Scientist: The target is a Stage 0 sporulation protein A homolog from Eubacteriales, possibly a single domain. The site spans helices, strands and loops, including both ends of the chain.

Target: MNILTWDGLADIDSFHGERVMIIDDNEINLEVMQTIFNDFGLHTDAFVSGQKALESYQNSEPFSYQFILIDLNLYGMDGYDIAKFIRSADRQDSKEIPIYAVTANLLPSAKMKATECEMNGYVDKPVNYAALLEMIHSVLGV

Starting antibody Fv: VH: DVKLQESGGGLVQPGGSLKLSCAASGFTFSNFAMSWVRQTPEKRLEWVAYISKRSSKTYYPDTVKGRFTISRDNAKNTLYLQMNSLKEDTAMYYCARVTILFVGEKGFDVWGAGTTVTVSS VL: DIQMTQSPSSLSASLGGKVTITCKASQDIDDHLAWYQHKPGKGPRLLIHYAAFRQPGIPSRFSGSGSGRDYSFSISNLEPEDIATYYCLQSYNPFTFGGGTKLEIK

Computed backbone of the complex, before any changes:
Amino acid sequence: MNILTWDGLADIDSFHGERVMIIDDNEINLEVMQTIFNDFGLHTDAFVSGQKALESYQNSEPFSYQFILIDLNLYGMDGYDIAKFIRSADRQDSKEIPIYAVTANLLPSAKMKATECEMNGYVDKPVNYAALLEMIHSVLGV
Amino acid sequence: DVKLQESGGGLVQPGGSLKLSCAASGFTFSNFAMSWVRQTPEKRLEWVAYISKRSSKTYYPDTVKGRFTISRDNAKNTLYLQMNSLKEDTAMYYCARVTILFVGEKGFDVWGAGTTVTVSS
Amino acid sequence: DIQMTQSPSSLSASLGGKVTITCKASQDIDDHLAWYQHKPGKGPRLLIHYAAFRQPGIPSRFSGSGSGRDYSFSISNLEPEDIATYYCLQSYNPFTFGGGTKLEIK
Repeated sequence: MNILTWDGLADIDSFHGERVMIIDDNEINLEVMQTIFNDFGLHTDAFVSGQKALESYQNSEPFSYQFILIDLNLYGMDGYDIAKFIRSADRQDSKEIPIYAVTANLLPSAKMKATECEMNGYVDKPVNYAALLEMIHSVLGV
Repeated sequence: DVKLQESGGGLVQPGGSLKLSCAASGFTFSNFAMSWVRQTPEKRLEWVAYISKRSSKTYYPDTVKGRFTISRDNAKNTLYLQMNSLKEDTAMYYCARVTILFVGEKGFDVWGAGTTVTVSS
Repeated sequence: DIQMTQSPSSLSASLGGKVTITCKASQDIDDHLAWYQHKPGKGPRLLIHYAAFRQPGIPSRFSGSGSGRDYSFSISNLEPEDIATYYCLQSYNPFTFGGGTKLEIK
């Protein structure tokens, strides 16, 4: 057990409109996460469709999206393909945007695939929102 | 641009004291836990102190516990390390910003260039 | 305390080549392992965390793998800017760096 525990250290400050993208084909999960993120001051764009998410990314200004969460269990275009698409885009932020996978269990094979698709980390389900918001603060440097 | 700049290093006799400072800019200092990490003459890196963002918790390895005190002034965006009873503490001292990489994993994502402390008789 | 044994302590390689560095922990650290790059006159730079995930913007020629107690770090297609000392860090309890590996390029 690490003596520097997460639960005892969480202290959640509000964000200032930093734009984030969340992708999950479960509409209830998206609504819950978007509501919480927006309540803490994030500007959250939520997508049930990978295609719609990629269209929004392509239409955005470079560095407008500052963080991306992708559920690995998507119907249709899977989360790994979404990450690969963003990483291959011919624009300034394609290699810089933090992309985190959302998963119930990161099995070794899923971890390997996520790293091969140039994802930067993961978020466990069920989501601990206090810990997630603190992590996002840290990752964004805000 | 995110920057950490250490100062206050120098030559000190065994048993002496020294206080290091680290100035932070380009980020909201009060939102981050901070740490000191040192590099010994043998080129080993050693973590030496941790302080939470509001100073409610501090941690030290046994090698410096009781001799070193980490502190911060969030109004001045400055981190400190008070070092007392100096002995085998010659090293380059780095100020480091603590990052939460995911739930359960911490690391150091921003470092200064370091300040040298030499303990010599 | 958790001990980290990093090897080799130094190595020399050709441009365009591949190198591999290992770290062994004295106990299972549950992938709480990071890799840092350190160049003279600068602070260390975080490259990889949780054994295998690259920080944003880190080129894919840097890679990490391993589990339990045994971890590896590789650099492929070596470039002149890769001349540095590399360190692993366990963050399972609380923080221990490996001894470092000095990389030189011929």

Colleague: Every structure and binding effect here is computed, not measured. Numbering is sequential along each chain. Binder residues carry VH or VL; the rest are the target's.

Scientist: The first trial changes CDR-H3: VH Val103 to Pro and VH Gly107 to Ala. The valine grazes Trp6 and Ala131; the glycine has no steady contact. Is predicted affinity intact?

Colleague: It actually increases, and both substitutions carry forward. The pose shifts, and proline packs against Val123, Ala131, Leu132 and Met135. Its rigid ring may suit this greasy patch, though the alanine, still out of contact, could also shape the loop.

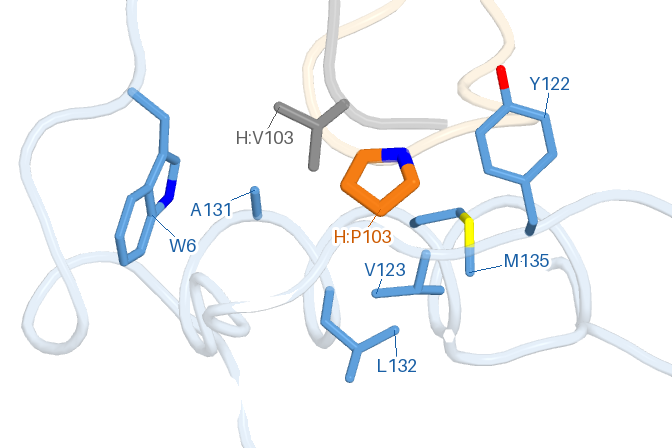
VH Val103 to Pro near Ala131 and Met135, with old side chains gray, new ones orange and target residues blue. In every panel, a dashed line is a polar contact in that particular model; only those that persist from model to model count as bonds in the text.

Scientist: In CDR-L2, take VL Tyr50 to Trp and VL Phe53 to Tyr. Both rest on Tyr122, the phenylalanine also on Thr115, Asn120 and Gly121. Is this a predicted improvement on the running best?

Colleague: Yes, an improvement, and both stay. Tryptophan adds a hydrogen bond to Tyr122, while the new tyrosine keeps only Gly121 and Tyr122. The bond may help, but neither substitution is isolated.

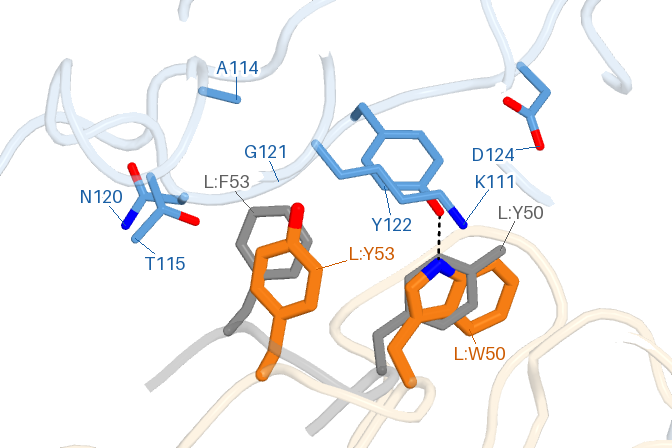
VL Tyr50 to Trp and VL Phe53 to Tyr near Tyr122.

Scientist: Consider VH Phe102 to Trp and VH Pro103 to Gln. The phenylalanine contacts Gly121 and Tyr122, the proline that greasy patch. Is predicted binding worse?

Colleague: Yes, far worse. No reliable pose emerges. Extra bulk, or a flexible polar residue replacing proline, may disrupt the loop's fit.

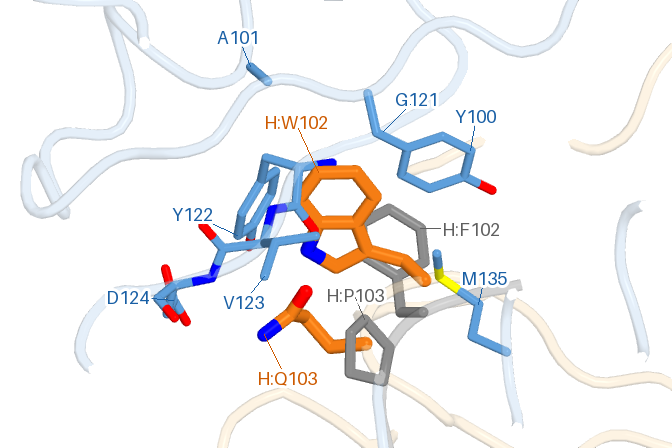
VH Phe102 to Trp and VH Pro103 to Gln, overlaid on the earlier pose near Tyr122 and Met135.

Scientist: VH Asn31, in CDR-H1, touches Val142 and hydrogen-bonds to Gly141's backbone. VH Arg54, in CDR-H2, forms a salt bridge with Asp13. Do VH Asn31 to Asp and VH Arg54 to Lys preserve predicted affinity?

Colleague: Yes, it's about level, so the running best stands. Aspartate loses the hydrogen bond but still touches Val142. Lysine keeps the positive charge and the bridge, which may soften the change.

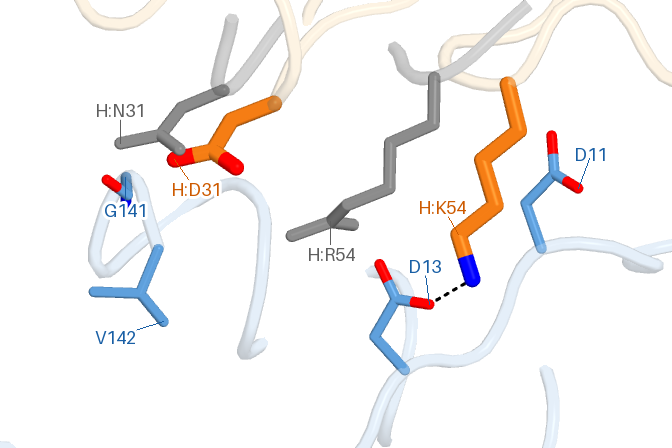
VH Asn31 to Asp and VH Arg54 to Lys near Val142 and Asp13.

Scientist: Take VH Ile100 to Val, VH Phe102 to Pro and VL Tyr53 to Phe. Isoleucine touches Glu134, Met135 and Ser138; both aromatics touch Gly121 and Tyr122. Do the predictions show an improvement?

Colleague: Yes, a large one, and all three carry forward. The pose shifts. Valine retains Met135 and a backbone hydrogen bond to Ser138, while proline settles against Tyr100, Met135 and Val139. The restored phenylalanine spreads across Leu106, Lys111, Thr115 and Asn120 through Tyr122. A compact, stiffer loop may seat both chains better, though the credit can't be divided.

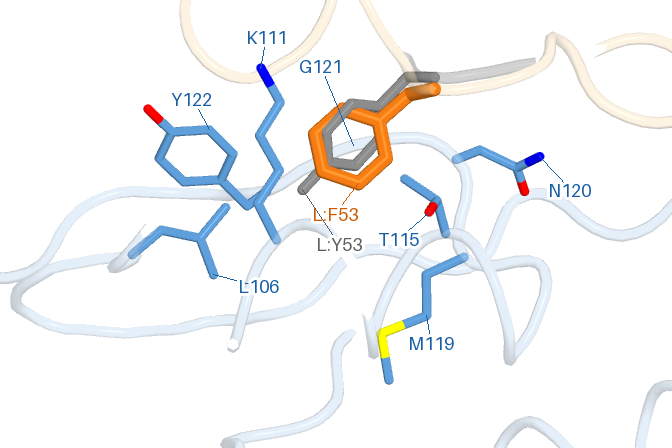
VL Tyr53 to Phe near Leu106, Thr115 and Tyr122, with the old binder laid onto the new pose.

Scientist: Next come VH Thr99 to Val, VH Pro102 to Phe and VL Trp50 to Tyr. Threonine grazes Ser138, proline holds its new niche, and tryptophan hydrogen-bonds to Tyr122 and Lys111. Does this variant bind worse in the model?

Colleague: Yes, much worse. The pose moves: phenylalanine returns to Gly121 and Tyr122, tyrosine lacks both hydrogen bonds, and valine still grazes Ser138. Vacating the proline's niche is a plausible cause.

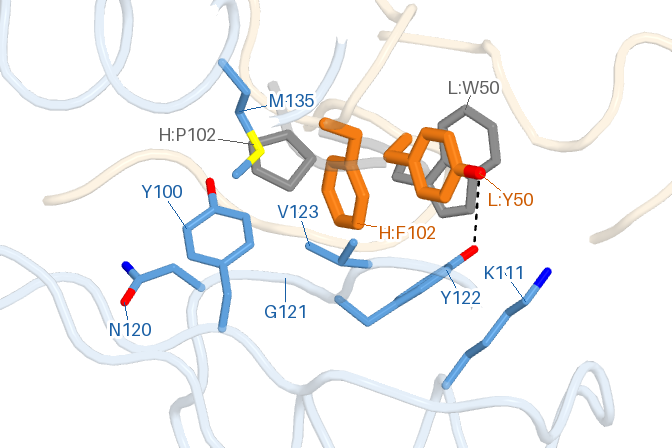
VH Pro102 to Phe and VL Trp50 to Tyr near Tyr100, Tyr122 and Met135.

Scientist: What about VH Pro102 to Phe with VH Pro103 to Lys? The first proline occupies that niche; the second now rests on Tyr122. Does predicted affinity hold?

Colleague: No, it drops sharply, and the pose becomes uncertain. Removing both prolines probably loosens the loop, and lysine brings charge to a largely nonpolar surface.

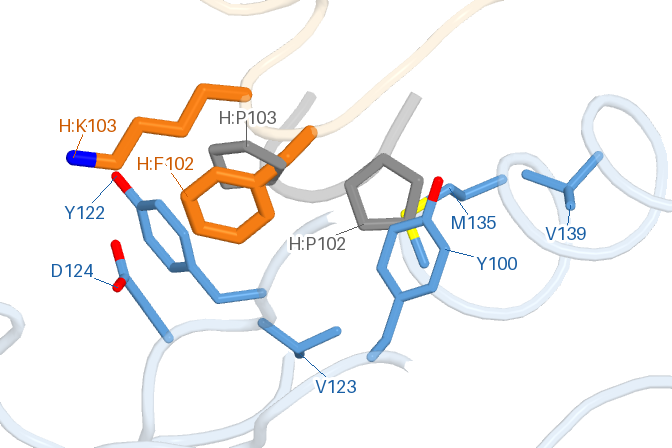
VH Pro102 to Phe and VH Pro103 to Lys near Tyr100, Tyr122 and Met135.

Scientist: VH Phe32 lies against Ser138 and Gly141, and VL Phe53 covers the patch from Leu106 to Tyr122. Are VH Phe32 to Met and VL Phe53 to Leu a predicted improvement?

Colleague: No, a big step backward, with no dependable pose. Both remain hydrophobic, so flat aromatic shape may matter at one or both positions.

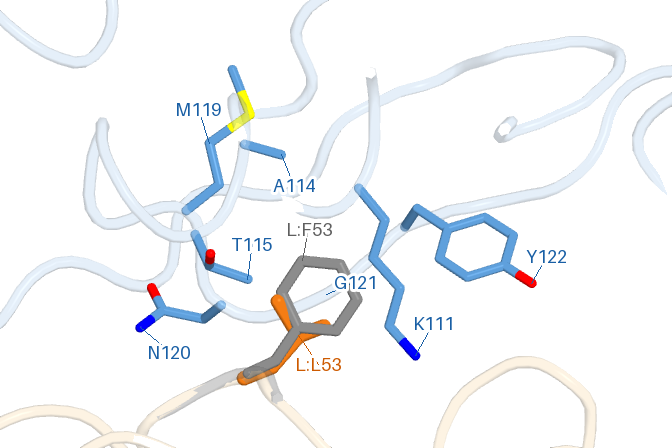
VL Phe53 to Leu, overlaid on the earlier pose near Thr115 and Tyr122.

Scientist: Take VH Tyr59 to Trp and VL Pro56 to Ala. Tyrosine contacts Ile3; proline contacts Glu96, Pro98 and Asn120. Is binding expected to be worse?

Colleague: Yes, worse. Tryptophan only brushes Ile3 and Leu4, alanine keeps just Pro98, and VL Trp50 loses its hydrogen bond to Tyr122. Thinner packing may loosen CDR-L2's hold.

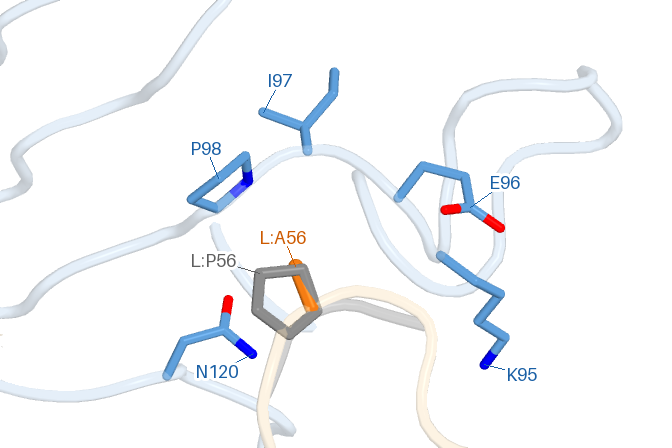
VL Pro56 to Ala near Glu96, Pro98 and Asn120.

Scientist: Now VH Thr99 to Ser, VL Trp50 to Tyr and, in CDR-L3, VL Pro94 to Leu. Threonine skims Ser138, proline skims Ile3, and tryptophan bonds to Lys111 and Tyr122. Is predicted affinity intact?

Colleague: Yes, roughly unchanged, and the running best stays. Serine still skims Ser138, and leucine has no lasting contact. Tyrosine keeps tryptophan's contacts this time, suggesting either ring serves when VH Pro102 is present.

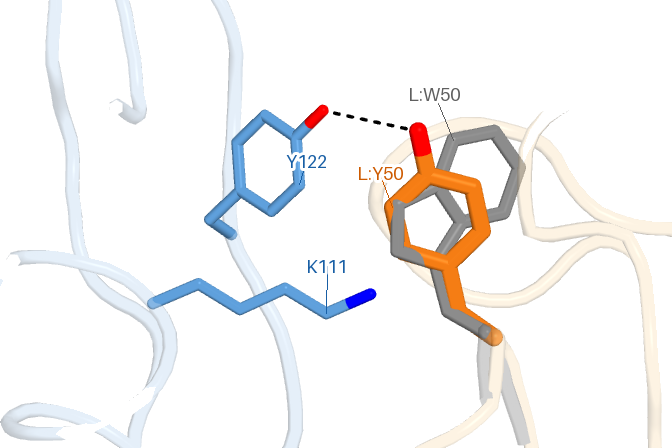
VL Trp50 to Tyr beside Lys111 and Tyr122.

Scientist: VH Asp109 lightly touches Ser138, and VL Asn93 lightly touches Met1. Do VH Asp109 to Tyr and VL Asn93 to Phe improve the prediction?

Colleague: No, it falls a long way. Neither ring finds a steady partner, and framework residue VL His49 loses its hydrogen bond to Asn120's backbone. The polar originals may support loop shape; contacts alone hardly explain so large a loss.

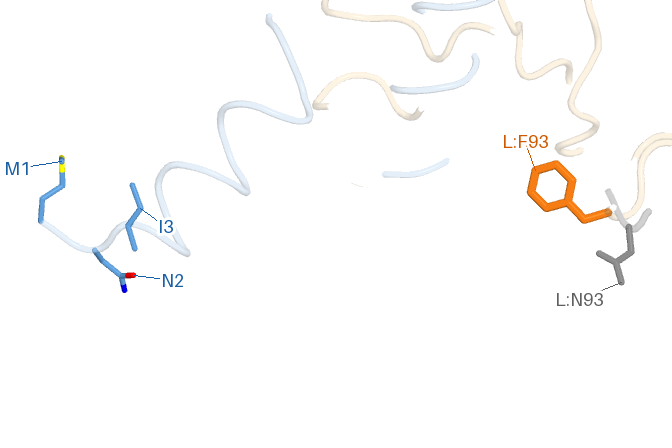
VL Asn93 to Phe near Met1, Asn2 and Ile3.

Scientist: Consider VL Phe53 to Leu with VL Pro56 to Leu. The originals flank Asn120, reaching Tyr122 and Pro98 respectively. Is predicted binding worse?

Colleague: Yes, far worse, with no trustworthy pose. Both variants with VL Leu53 end this way, which hints that the aromatic ring matters, though each carries another substitution.

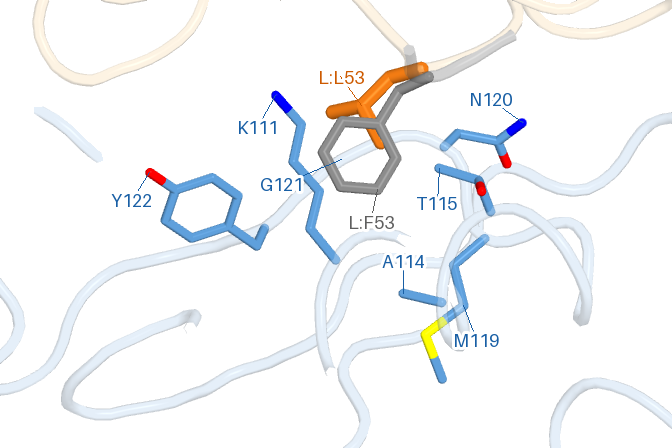
VL Phe53 to Leu, laid onto the earlier pose near Asn120 and Tyr122.

Scientist: And VL Ala51 to Asn with VL Asn93 to Leu? The originals just brush Lys111 and Met1, respectively. Does modelled affinity survive?

Colleague: No, it drops steeply. The new asparagine still brushes Lys111, leucine makes no steady contact, and VL Trp50 loses its bond to Tyr122. A larger neighbor may nudge the tryptophan, though both hydrophobic replacements of VL Asn93 also accompany large losses.

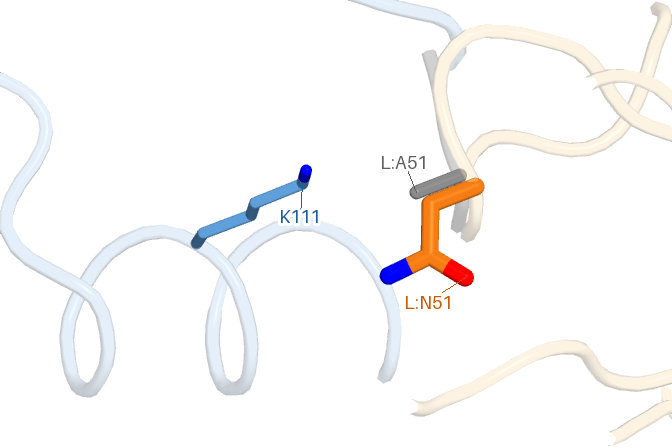
VL Ala51 to Asn beside Lys111.

Scientist: VH Arg54 now forms a salt bridge and hydrogen bond with Asp11, and VH Tyr59 rests on Ile3. Are VH Arg54 to Ile and VH Tyr59 to Leu predicted to beat the running best?

Colleague: No, they're roughly equal, so neither is kept. Both lose contact, while VH Phe32 gains packing on His137 and VH Thr99 on Ser138. Those gains may compensate, or the salt bridge may contribute little.

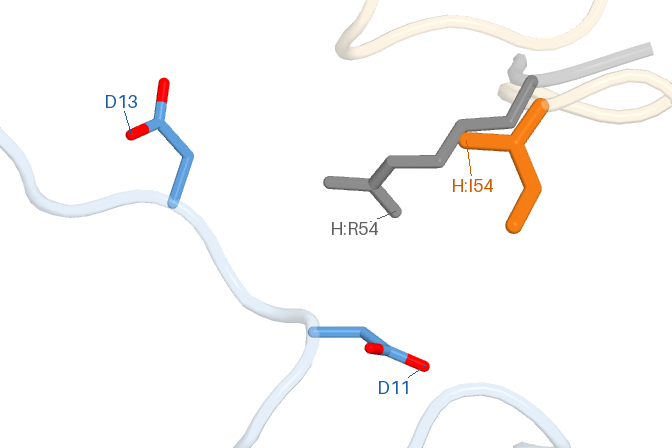
VH Arg54 to Ile near Asp11 and Asp13.

Scientist: Take VH Val100 to Arg and VH Pro102 to Phe. Both originals press on Met135, and valine's backbone bonds to Ser138. Is computed binding worse?

Colleague: Yes, by a wide margin. Arginine merely grazes Glu134, Met135 and Ser138, and phenylalanine displaces the contact to Tyr122, which VH Pro103 no longer reaches. This surface seems to prefer compact nonpolar residues.

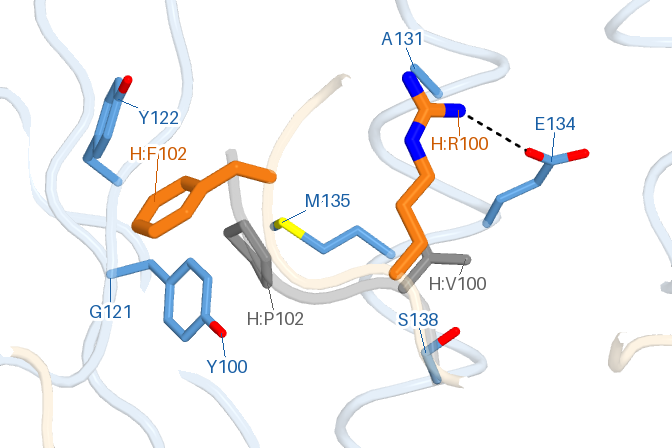
VH Val100 to Arg and VH Pro102 to Phe near Tyr122, Met135 and Ser138.

Scientist: VH Tyr59 touches Ile3, and VL Asp31, in CDR-L1, forms a salt bridge with Lys111. Do VH Tyr59 to Val and VL Asp31 to Glu leave predicted affinity intact?

Colleague: No, it drops. Both contacts persist, but VL Trp50 again loses its hydrogen bond to Tyr122. The longer glutamate may disturb that region, though the cause is uncertain.

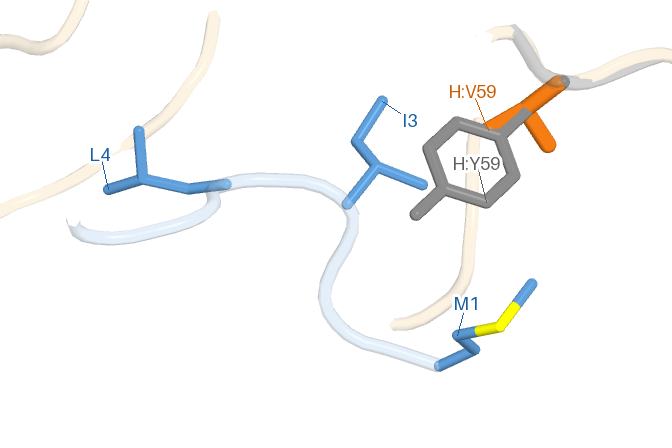
VH Tyr59 to Val near Met1, Ile3 and Leu4.

Scientist: Which design is best overall?

Colleague: The fifth trial's, predicted to bind far better than the start, with a confidently modelled interface. It carries VH Ile100 to Val, VH Phe102 to Pro, VH Val103 to Pro, VH Gly107 to Ala and VL Tyr50 to Trp.

Final design: VH: DVKLQESGGGLVQPGGSLKLSCAASGFTFSNFAMSWVRQTPEKRLEWVAYISKRSSKTYYPDTVKGRFTISRDNAKNTLYLQMNSLKEDTAMYYCARVTVLPPGEKAFDVWGAGTTVTVSS VL: DIQMTQSPSSLSASLGGKVTITCKASQDIDDHLAWYQHKPGKGPRLLIHWAAFRQPGIPSRFSGSGSGRDYSFSISNLEPEDIATYYCLQSYNPFTFGGGTKLEIK

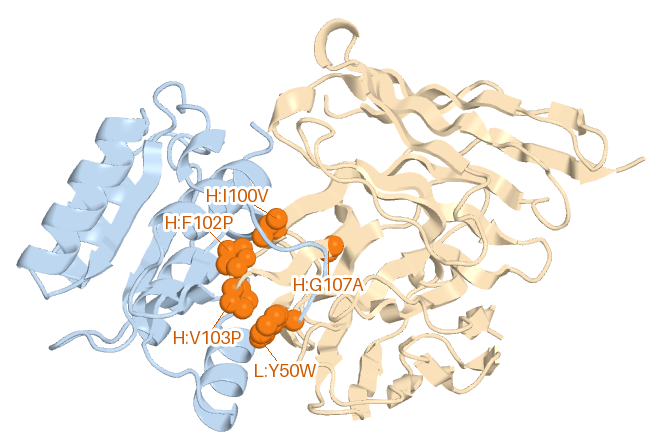
The whole final complex, with the target pale blue, the binder pale orange and changed side chains as orange spheres.

Scientist: What does this target want from a binder?

Colleague: The predictions favor a compact, rigid, nonpolar CDR-H3, with VH Val100, VH Pro102 and VH Pro103 against Tyr100, Tyr122, Met135 and Val139. They also favor a ring-rich CDR-L2: VL Phe53 across Leu106, Thr115 and Tyr122, VL Pro56 against Pro98, and tryptophan or tyrosine at VL 50, hydrogen-bonded to Tyr122. VH Phe32 by Ser138 and VL Asp31 by Lys111 look worth keeping, while VH 54 appears tolerant.

They disfavor bulky or charged residues at VH 100, 102 and 103, leucine at VL 53, and hydrophobic replacements for VL Asn93 or VH Asp109. Since the substitutions come in groups, each single-position preference remains an inference.